Interviewer: A phenylalanine on a helix of Osmotically inducible protein C from Sporolactobacillus sits surrounded by side chains of an 81-residue minibinder.

The target is: MELIQPSEALELVHANGNWLLDRESGFSPVQLVAASAASCSTYVFEKLLDDRGIPYEMKKVLFEYQLDVYYPNPVSQIDVRFYLKTRDRDCEEIKQVFFQIAENCPVIQSLHPRIKTNAFIVFI

The starting binder is: SPTPADIIADRRLSRLERIFEEEGDAYLEELLEGVLEVIAWYSENGITETEDGEYRLNLSLPQRMFTLKFKLERRIEARNQ

A model of the two together, with the target as the first chain:
Amino acid sequence: MELIQPSEALELVHANGNWLLDRESGFSPVQLVAASAASCSTYVFEKLLDDRGIPYEMKKVLFEYQLDVYYPNPVSQIDVRFYLKTRDRDCEEIKQVFFQIAENCPVIQSLHPRIKTNAFIVFI
Amino acid sequence: SPTPADIIADRRLSRLERIFEEEGDAYLEELLEGVLEVIAWYSENGITETEDGEYRLNLSLPQRMFTLKFKLERRIEARNQ
Repeated sequence: MELIQPSEALELVHANGNWLLDRESGFSPVQLVAASAASCSTYVFEKLLDDRGIPYEMKKVLFEYQLDVYYPNPVSQIDVRFYLKTRDRDCEEIKQVFFQIAENCPVIQSLHPRIKTNAFIVFI
Repeated sequence: SPTPADIIADRRLSRLERIFEEEGDAYLEELLEGVLEVIAWYSENGITETEDGEYRLNLSLPQRMFTLKFKLERRIEARNQ
């Protein structure tokens, strides 16, 4: 993998178009830490639901992060909200699947545990 | 903010992590049994309903639980080779 800097913004080289790694023209490195946790958790959650044959529709996934107030202001918290349309009868089984995200998510497993990561299901 | 279940799980898990750190491979099966008990308890008690009707799970505590479980399982497997 390659980083280049043809302008002020770093670019992550990709055959389908480079990624701009700054907040103004793309996503900052800190935003990518949070996005990696949120996206990996989403893929794992969906795979586990699919494996159980549970019908669902993931309407949206929202996520936020917080920084520690002390320099160098590392990520201290990541919150992920899954907006999920399902049958009412599947709610308890979906909660069991939800618990299994941490076991099966390589990005969550890679984070330092001092980073508080919370996940939320919003049944719609 | 941590729930009462998070506080209980954190205390139980921290004790197991400390024993593993201090005693190494002396108590592998006992530690594995202990972490499996914490996992089972937290799977029943860790998901909470918020005031807004959302269902919240701390992912960092299960992350630590499964990290310890996998380490212990690999150590037991290696010893039994």

What holds them together?

Designer: The binder cups that residue, target Phe99, and pairs its second strand with a target strand. All structures and binding effects here are computed, not measured, and may be mistaken.

Interviewer: The binder's loop residue Ile47 touches target Lys95 and Phe98. Does Ile47 to Asn make a stronger or weaker binder?

Designer: Much weaker, by prediction, with no reliable pose. A polar amide probably cannot replace that hydrophobic contact.

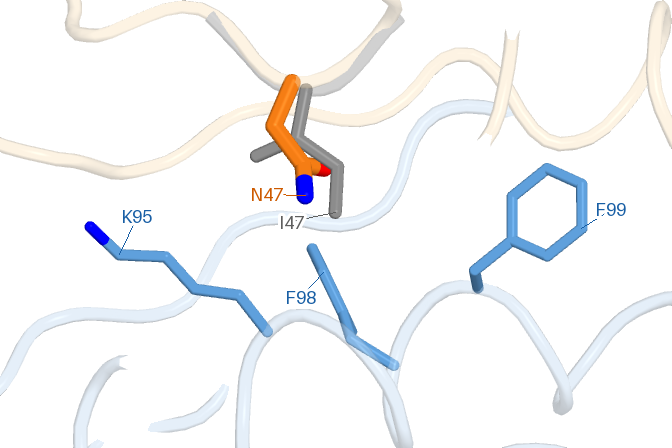
Ile47 to Asn, with the old side chain gray, the new orange, and target Lys95, Phe98 and Phe99 blue. Each close-up shows one of several predicted models, with close polar atoms joined by dashes; some don't hold up in repeat predictions, and the text doesn't count them.

Interviewer: Strand residue Leu57 touches target Phe98 and Phe99, and Pro62, in the binder's third helix, touches Phe99. Do Leu57 to Thr and Pro62 to Met gain affinity?

Designer: No, predicted affinity falls. Met62 adds target Ala102, but Thr57 loses Phe99. Thinner hydrophobic cover may be responsible, though either mutation could contribute.

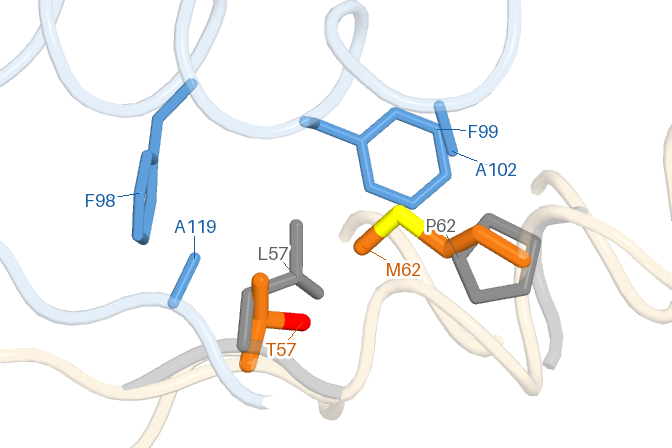
Leu57 to Thr and Pro62 to Met, with target Phe98, Phe99 and Ala102.

Interviewer: Ile39, in the binder's second helix, also touches target Phe99. Is a candidate with Ile39 to Val and Leu57 to His worse at binding?

Designer: Yes, far worse in the model, which finds no dependable pose. Histidine may be too polar for this aromatic patch, and valine too short.

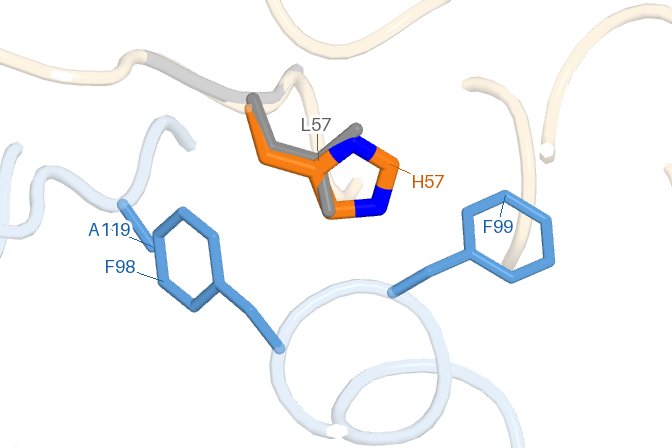
Leu57 to His, with target Phe98, Phe99 and Ala119.

Interviewer: Leu59, in the third helix, rests against target Ile101, Thr117 and Ala119. Do Leu59 to Asp and Leu57 to Phe loosen the binder's hold?

Designer: Yes, the predicted hold is greatly reduced and the pose uncertain. Burying a charge is a plausible cost, as is the larger ring. The starting design remains the current lead.

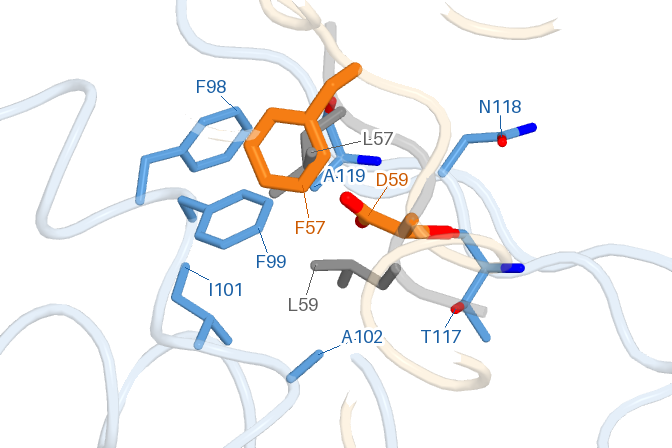
Leu59 to Asp and Leu57 to Phe, with target Phe98, Phe99, Ile101 and Thr117.

Interviewer: Second-helix Ser43 touches target Phe99, while strand residue Arg56 meets target Phe120 and hydrogen-bonds to Asn118. True or false: Ser43 to Arg with Arg56 to Tyr binds less tightly.

Designer: False; it is predicted to bind more tightly and becomes the current lead. Both positions keep their contacts, and Tyr56 also lies against Asn118. Its ring may cover the target strand better, though this candidate cannot separate the mutations.

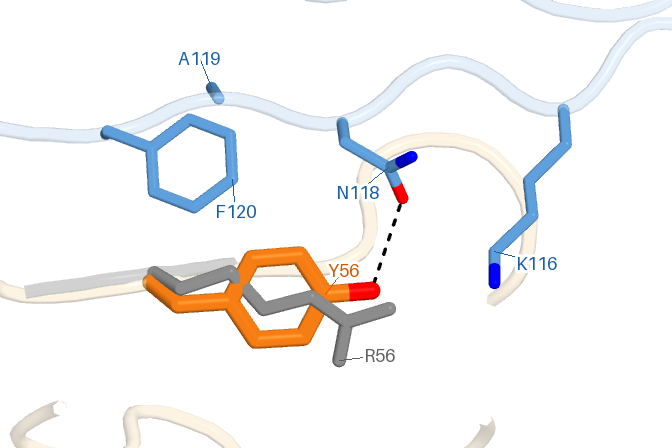
Arg56 to Tyr, with target Asn118 and Phe120.

Interviewer: Glu54, on the binder's strand, forms a salt bridge with target Arg81 and touches Val122. How is binding affected by Glu54 to Arg?

Designer: Very negatively, in the prediction. The Val122 contact survives, but two positive charges now sit close together, probably turning attraction into repulsion.

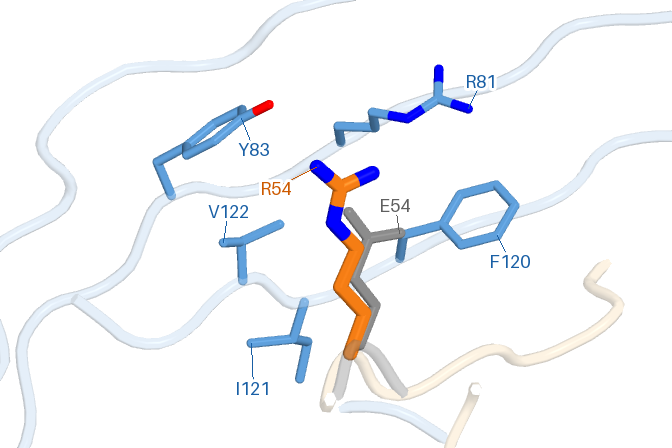
Glu54 to Arg, with target Arg81 and Val122.

Interviewer: In the third helix, Phe66 leans on target Glu103, which Phe70 only grazes. Is the binder stronger or weaker with Phe66 to Met and Phe70 to Lys?

Designer: Weaker, as modelled. Met66 keeps Glu103, Lys70 has no lasting contact, and binder Arg43 gains a salt bridge to Glu103. Losing aromatic surface may outweigh that bridge.

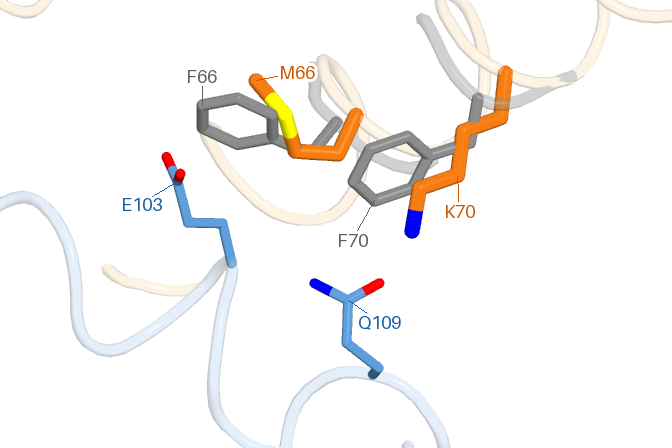
Phe66 to Met and Phe70 to Lys, with target Glu103 and Gln109.

Interviewer: Binder Arg43 and Phe66 touch target Phe99 and Glu103, respectively. Do Arg43 to Glu and Phe66 to His improve affinity?

Designer: No, computed affinity drops. Both contacts persist, so they leave the loss unexplained.

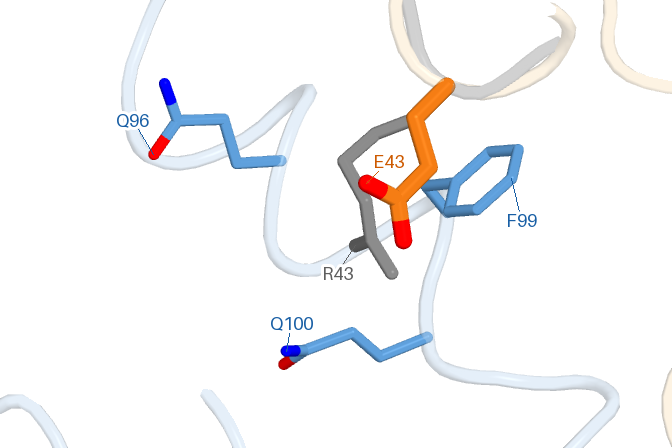
Arg43 to Glu, with target Gln96, Phe99 and Gln100.

Interviewer: Third-helix Thr67 just brushes target Gln109 in the current lead. Is Thr67 to Ser worse at binding?

Designer: No, it's predicted to be better, and is carried forward. Ser67 still only brushes Gln109, but binder Arg43 reaches target Gln96, Phe66 reaches target Phe99, and Gln63 gains a backbone hydrogen bond to Gln109. The smaller side chain may let the helix settle differently.

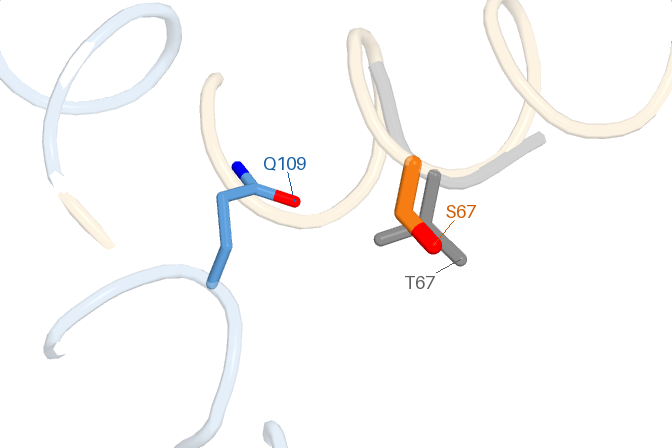
Thr67 to Ser, with target Gln109.

Interviewer: Strand residue Tyr55 touches target Lys95 and Phe123, while Pro62 now meets target Phe99 and Ala102. Do Tyr55 to Ile and Pro62 to Ala reduce the hold?

Designer: No, the modelled hold becomes firmer, and both join the current lead. Ile55 adds side-chain contacts with target Phe98 and Ile121, while Ala62 hardly reaches Ala102. Isoleucine suits strands and alanine suits helices, so either could help.

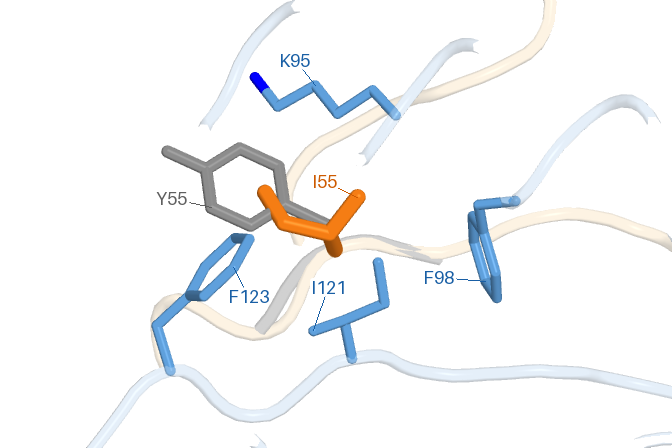
Tyr55 to Ile, with target Lys95, Phe98, Ile121 and Phe123.

Interviewer: Third-helix Gln63 hydrogen-bonds to the backbone of target Ile108 and Leu111, and its neighbour Arg64 touches target Pro113. True or false: Gln63 to Phe with Arg64 to Leu binds less tightly.

Designer: True, far less tightly by prediction. Leu64 keeps Pro113, and Phe63 touches target Ile108 and Gln109, but its ring cannot make those hydrogen bonds, which is the likely cost.

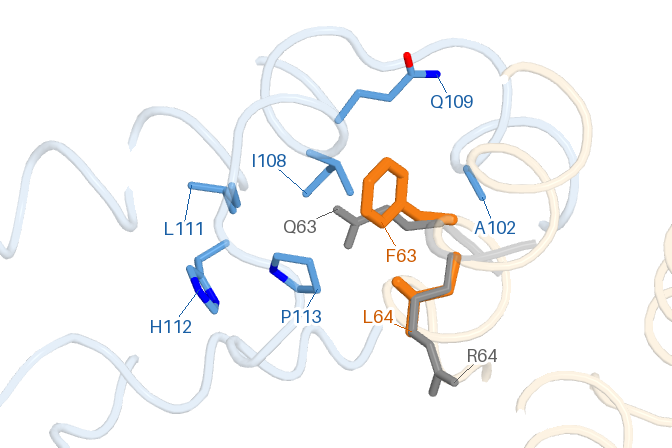
Gln63 to Phe and Arg64 to Leu, with target Ile108, Leu111 and Pro113.

Interviewer: Binder Leu59 now nestles among target Ile101, Ala102, Ile108, Thr117 and Ala119, and Ser67 skims target Gln109. How do Leu59 to Asp and Ser67 to Thr affect binding?

Designer: Negatively, the model says. Asp59 keeps the backbone bond to Thr117 but loses Ile101, Ala102 and Ile108. Charge probably suits this pocket poorly, although Thr67 also undoes an earlier gain.

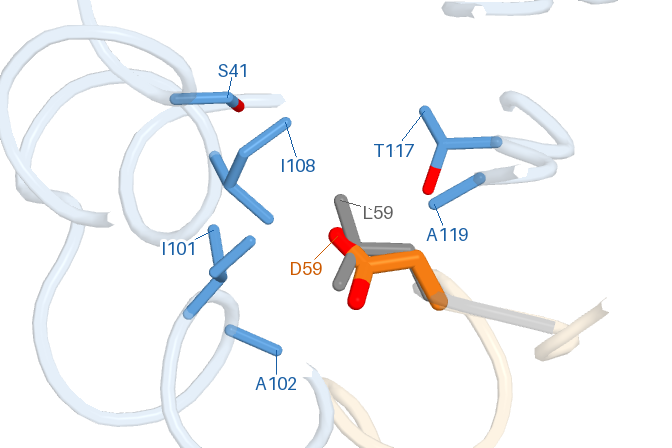
Leu59 to Asp, with target Ile101, Ala102, Ile108 and Thr117.

Interviewer: Binder Phe66 now covers target Phe99, Ala102 and Glu103. Does Phe66 to Leu, with neighbouring Ser67 to Val, strengthen or weaken binding?

Designer: Predicted binding is much weaker. Leu66 misses Phe99, and Val67 makes no stable contact. The lost ring may matter, as may valine's branching, which resembles threonine's.

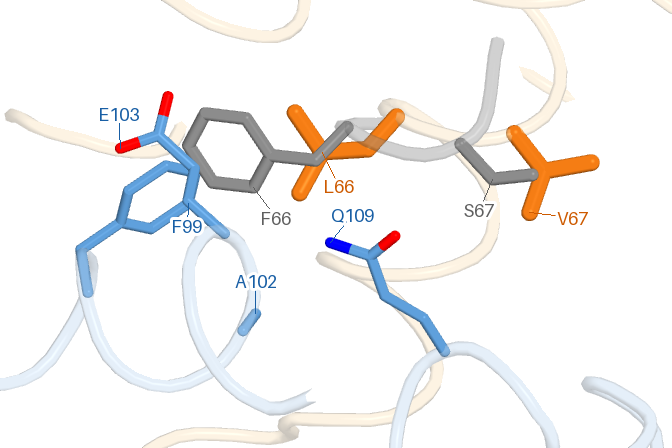
Phe66 to Leu and Ser67 to Val, with target Phe99, Glu103 and Gln109.

Interviewer: Binder Leu57 sits against target Phe98 and Phe99, while Phe70 grazes target Glu103 and Gln109. Do Leu57 to Phe and Phe70 to Tyr raise affinity?

Designer: No, expected affinity decreases, although Phe57 adds target Ala102 and Tyr70 hydrogen-bonds to Glu103. Binder Ile55 loses its packing against target Ile121, so the bulkier ring may disturb the strand's fit.

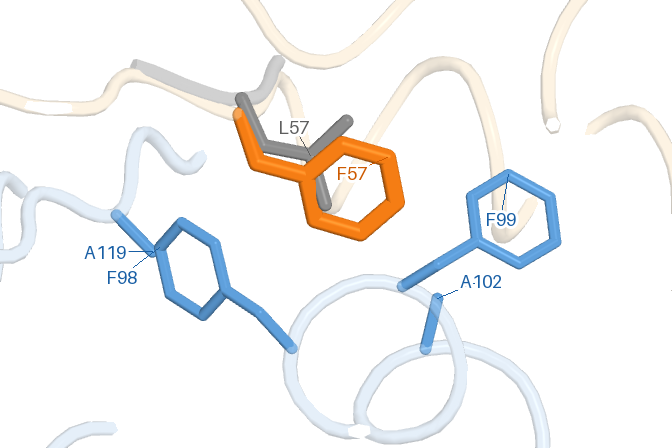
Leu57 to Phe, with target Phe98, Phe99 and Ala102.

Interviewer: Binder Arg43 touches target Gln96 and Phe99. Is the Arg43 to Ser reversion worse at binding?

Designer: No, the predictions are comparable, and the current lead keeps arginine. Ser43 retains only Phe99. This suggests Tyr56 supplies most of the gain from their joint introduction.

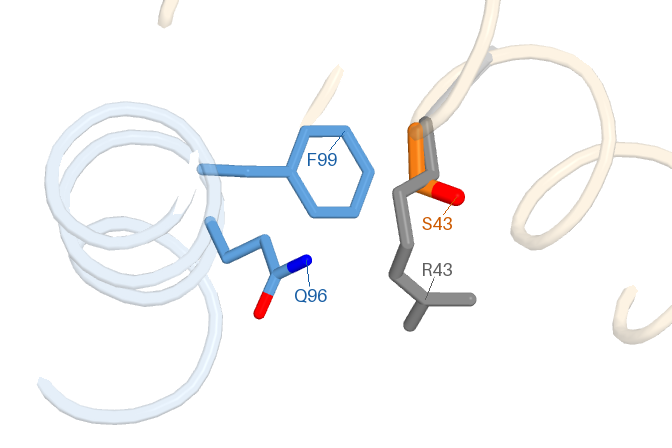
Arg43 to Ser, with target Gln96 and Phe99.

Interviewer: Second-helix Gly34 has no consistent target contact, while Ile55 meets target Lys95, Phe98, Ile121 and Phe123. Do Gly34 to Ala and Ile55 to Tyr weaken the hold?

Designer: No, the computed hold is about the same, and neither is kept. Tyr55 retains Lys95, Phe123 and the backbone bond to Ile121. That hints that Ala62 matters more than Ile55, though Ala34 clouds the comparison.

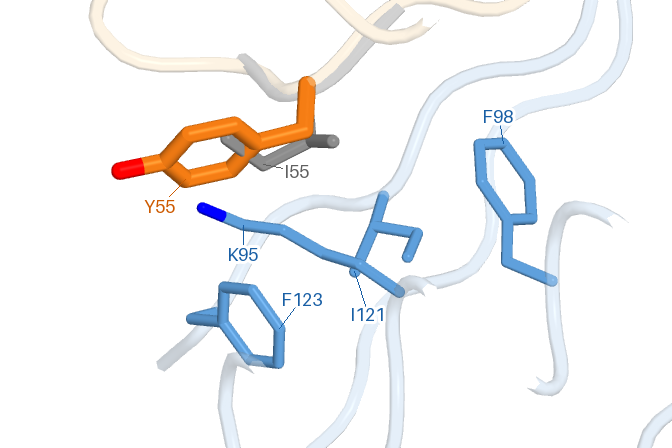
Ile55 to Tyr, with target Lys95, Phe98, Ile121 and Phe123.

Interviewer: Loop residue Ile47 now touches target Lys95 and Phe99. True or false: Ile47 to Trp binds less tightly than the current lead.

Designer: True, much less tightly as predicted. Trp47 keeps Lys95 but loses Phe99, probably because it is too bulky for the space.

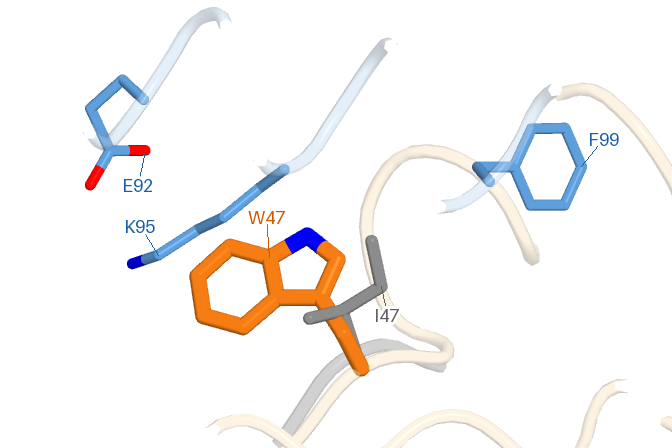
Ile47 to Trp, with target Glu92, Lys95 and Phe99.

Interviewer: Which candidate is best overall?

Designer: The one carrying Ser43 to Arg, Tyr55 to Ile, Arg56 to Tyr, Pro62 to Ala and Thr67 to Ser. It is predicted to bind far better than the start, with a confidently modelled interface.

Its sequence is: SPTPADIIADRRLSRLERIFEEEGDAYLEELLEGVLEVIAWYRENGITETEDGEIYLNLSLAQRMFSLKFKLERRIEARNQ

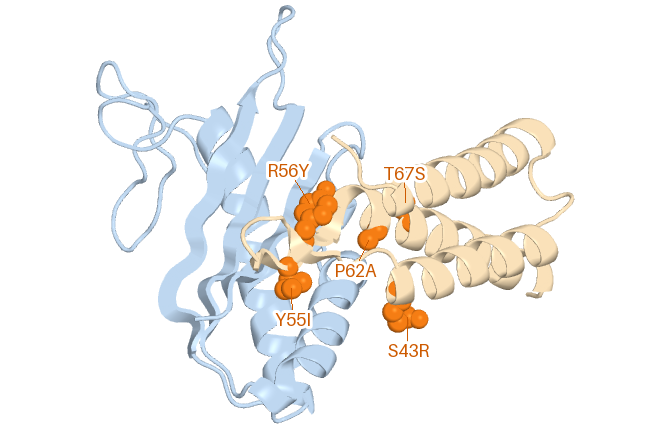
The final complex, with the target pale blue, the binder pale orange and the mutated side chains as orange spheres.

Interviewer: What does this target want from a binder?

Designer: The predictions favor well-fitted hydrophobic side chains around target Phe99, supplied by binder Ile39, Tyr42, Ile47, Leu57 and Phe66, with Leu59 in the adjoining pocket. They favor backbone pairing from binder positions 55, 57 and 59, an acid at 54 facing target Arg81, and glutamine at 63 bonding to the target backbone. Serine is preferred at 67 and, less certainly, tyrosine at 56 and alanine at 62, while 43 and 55 allow some variety.

They argue against a positive charge at 54 and a polar or oversized residue at 47. Paired mutations also caution against polarity or extra bulk at 57, charge at 59, and giving up the amide at 63 or the phenyl ring at 66.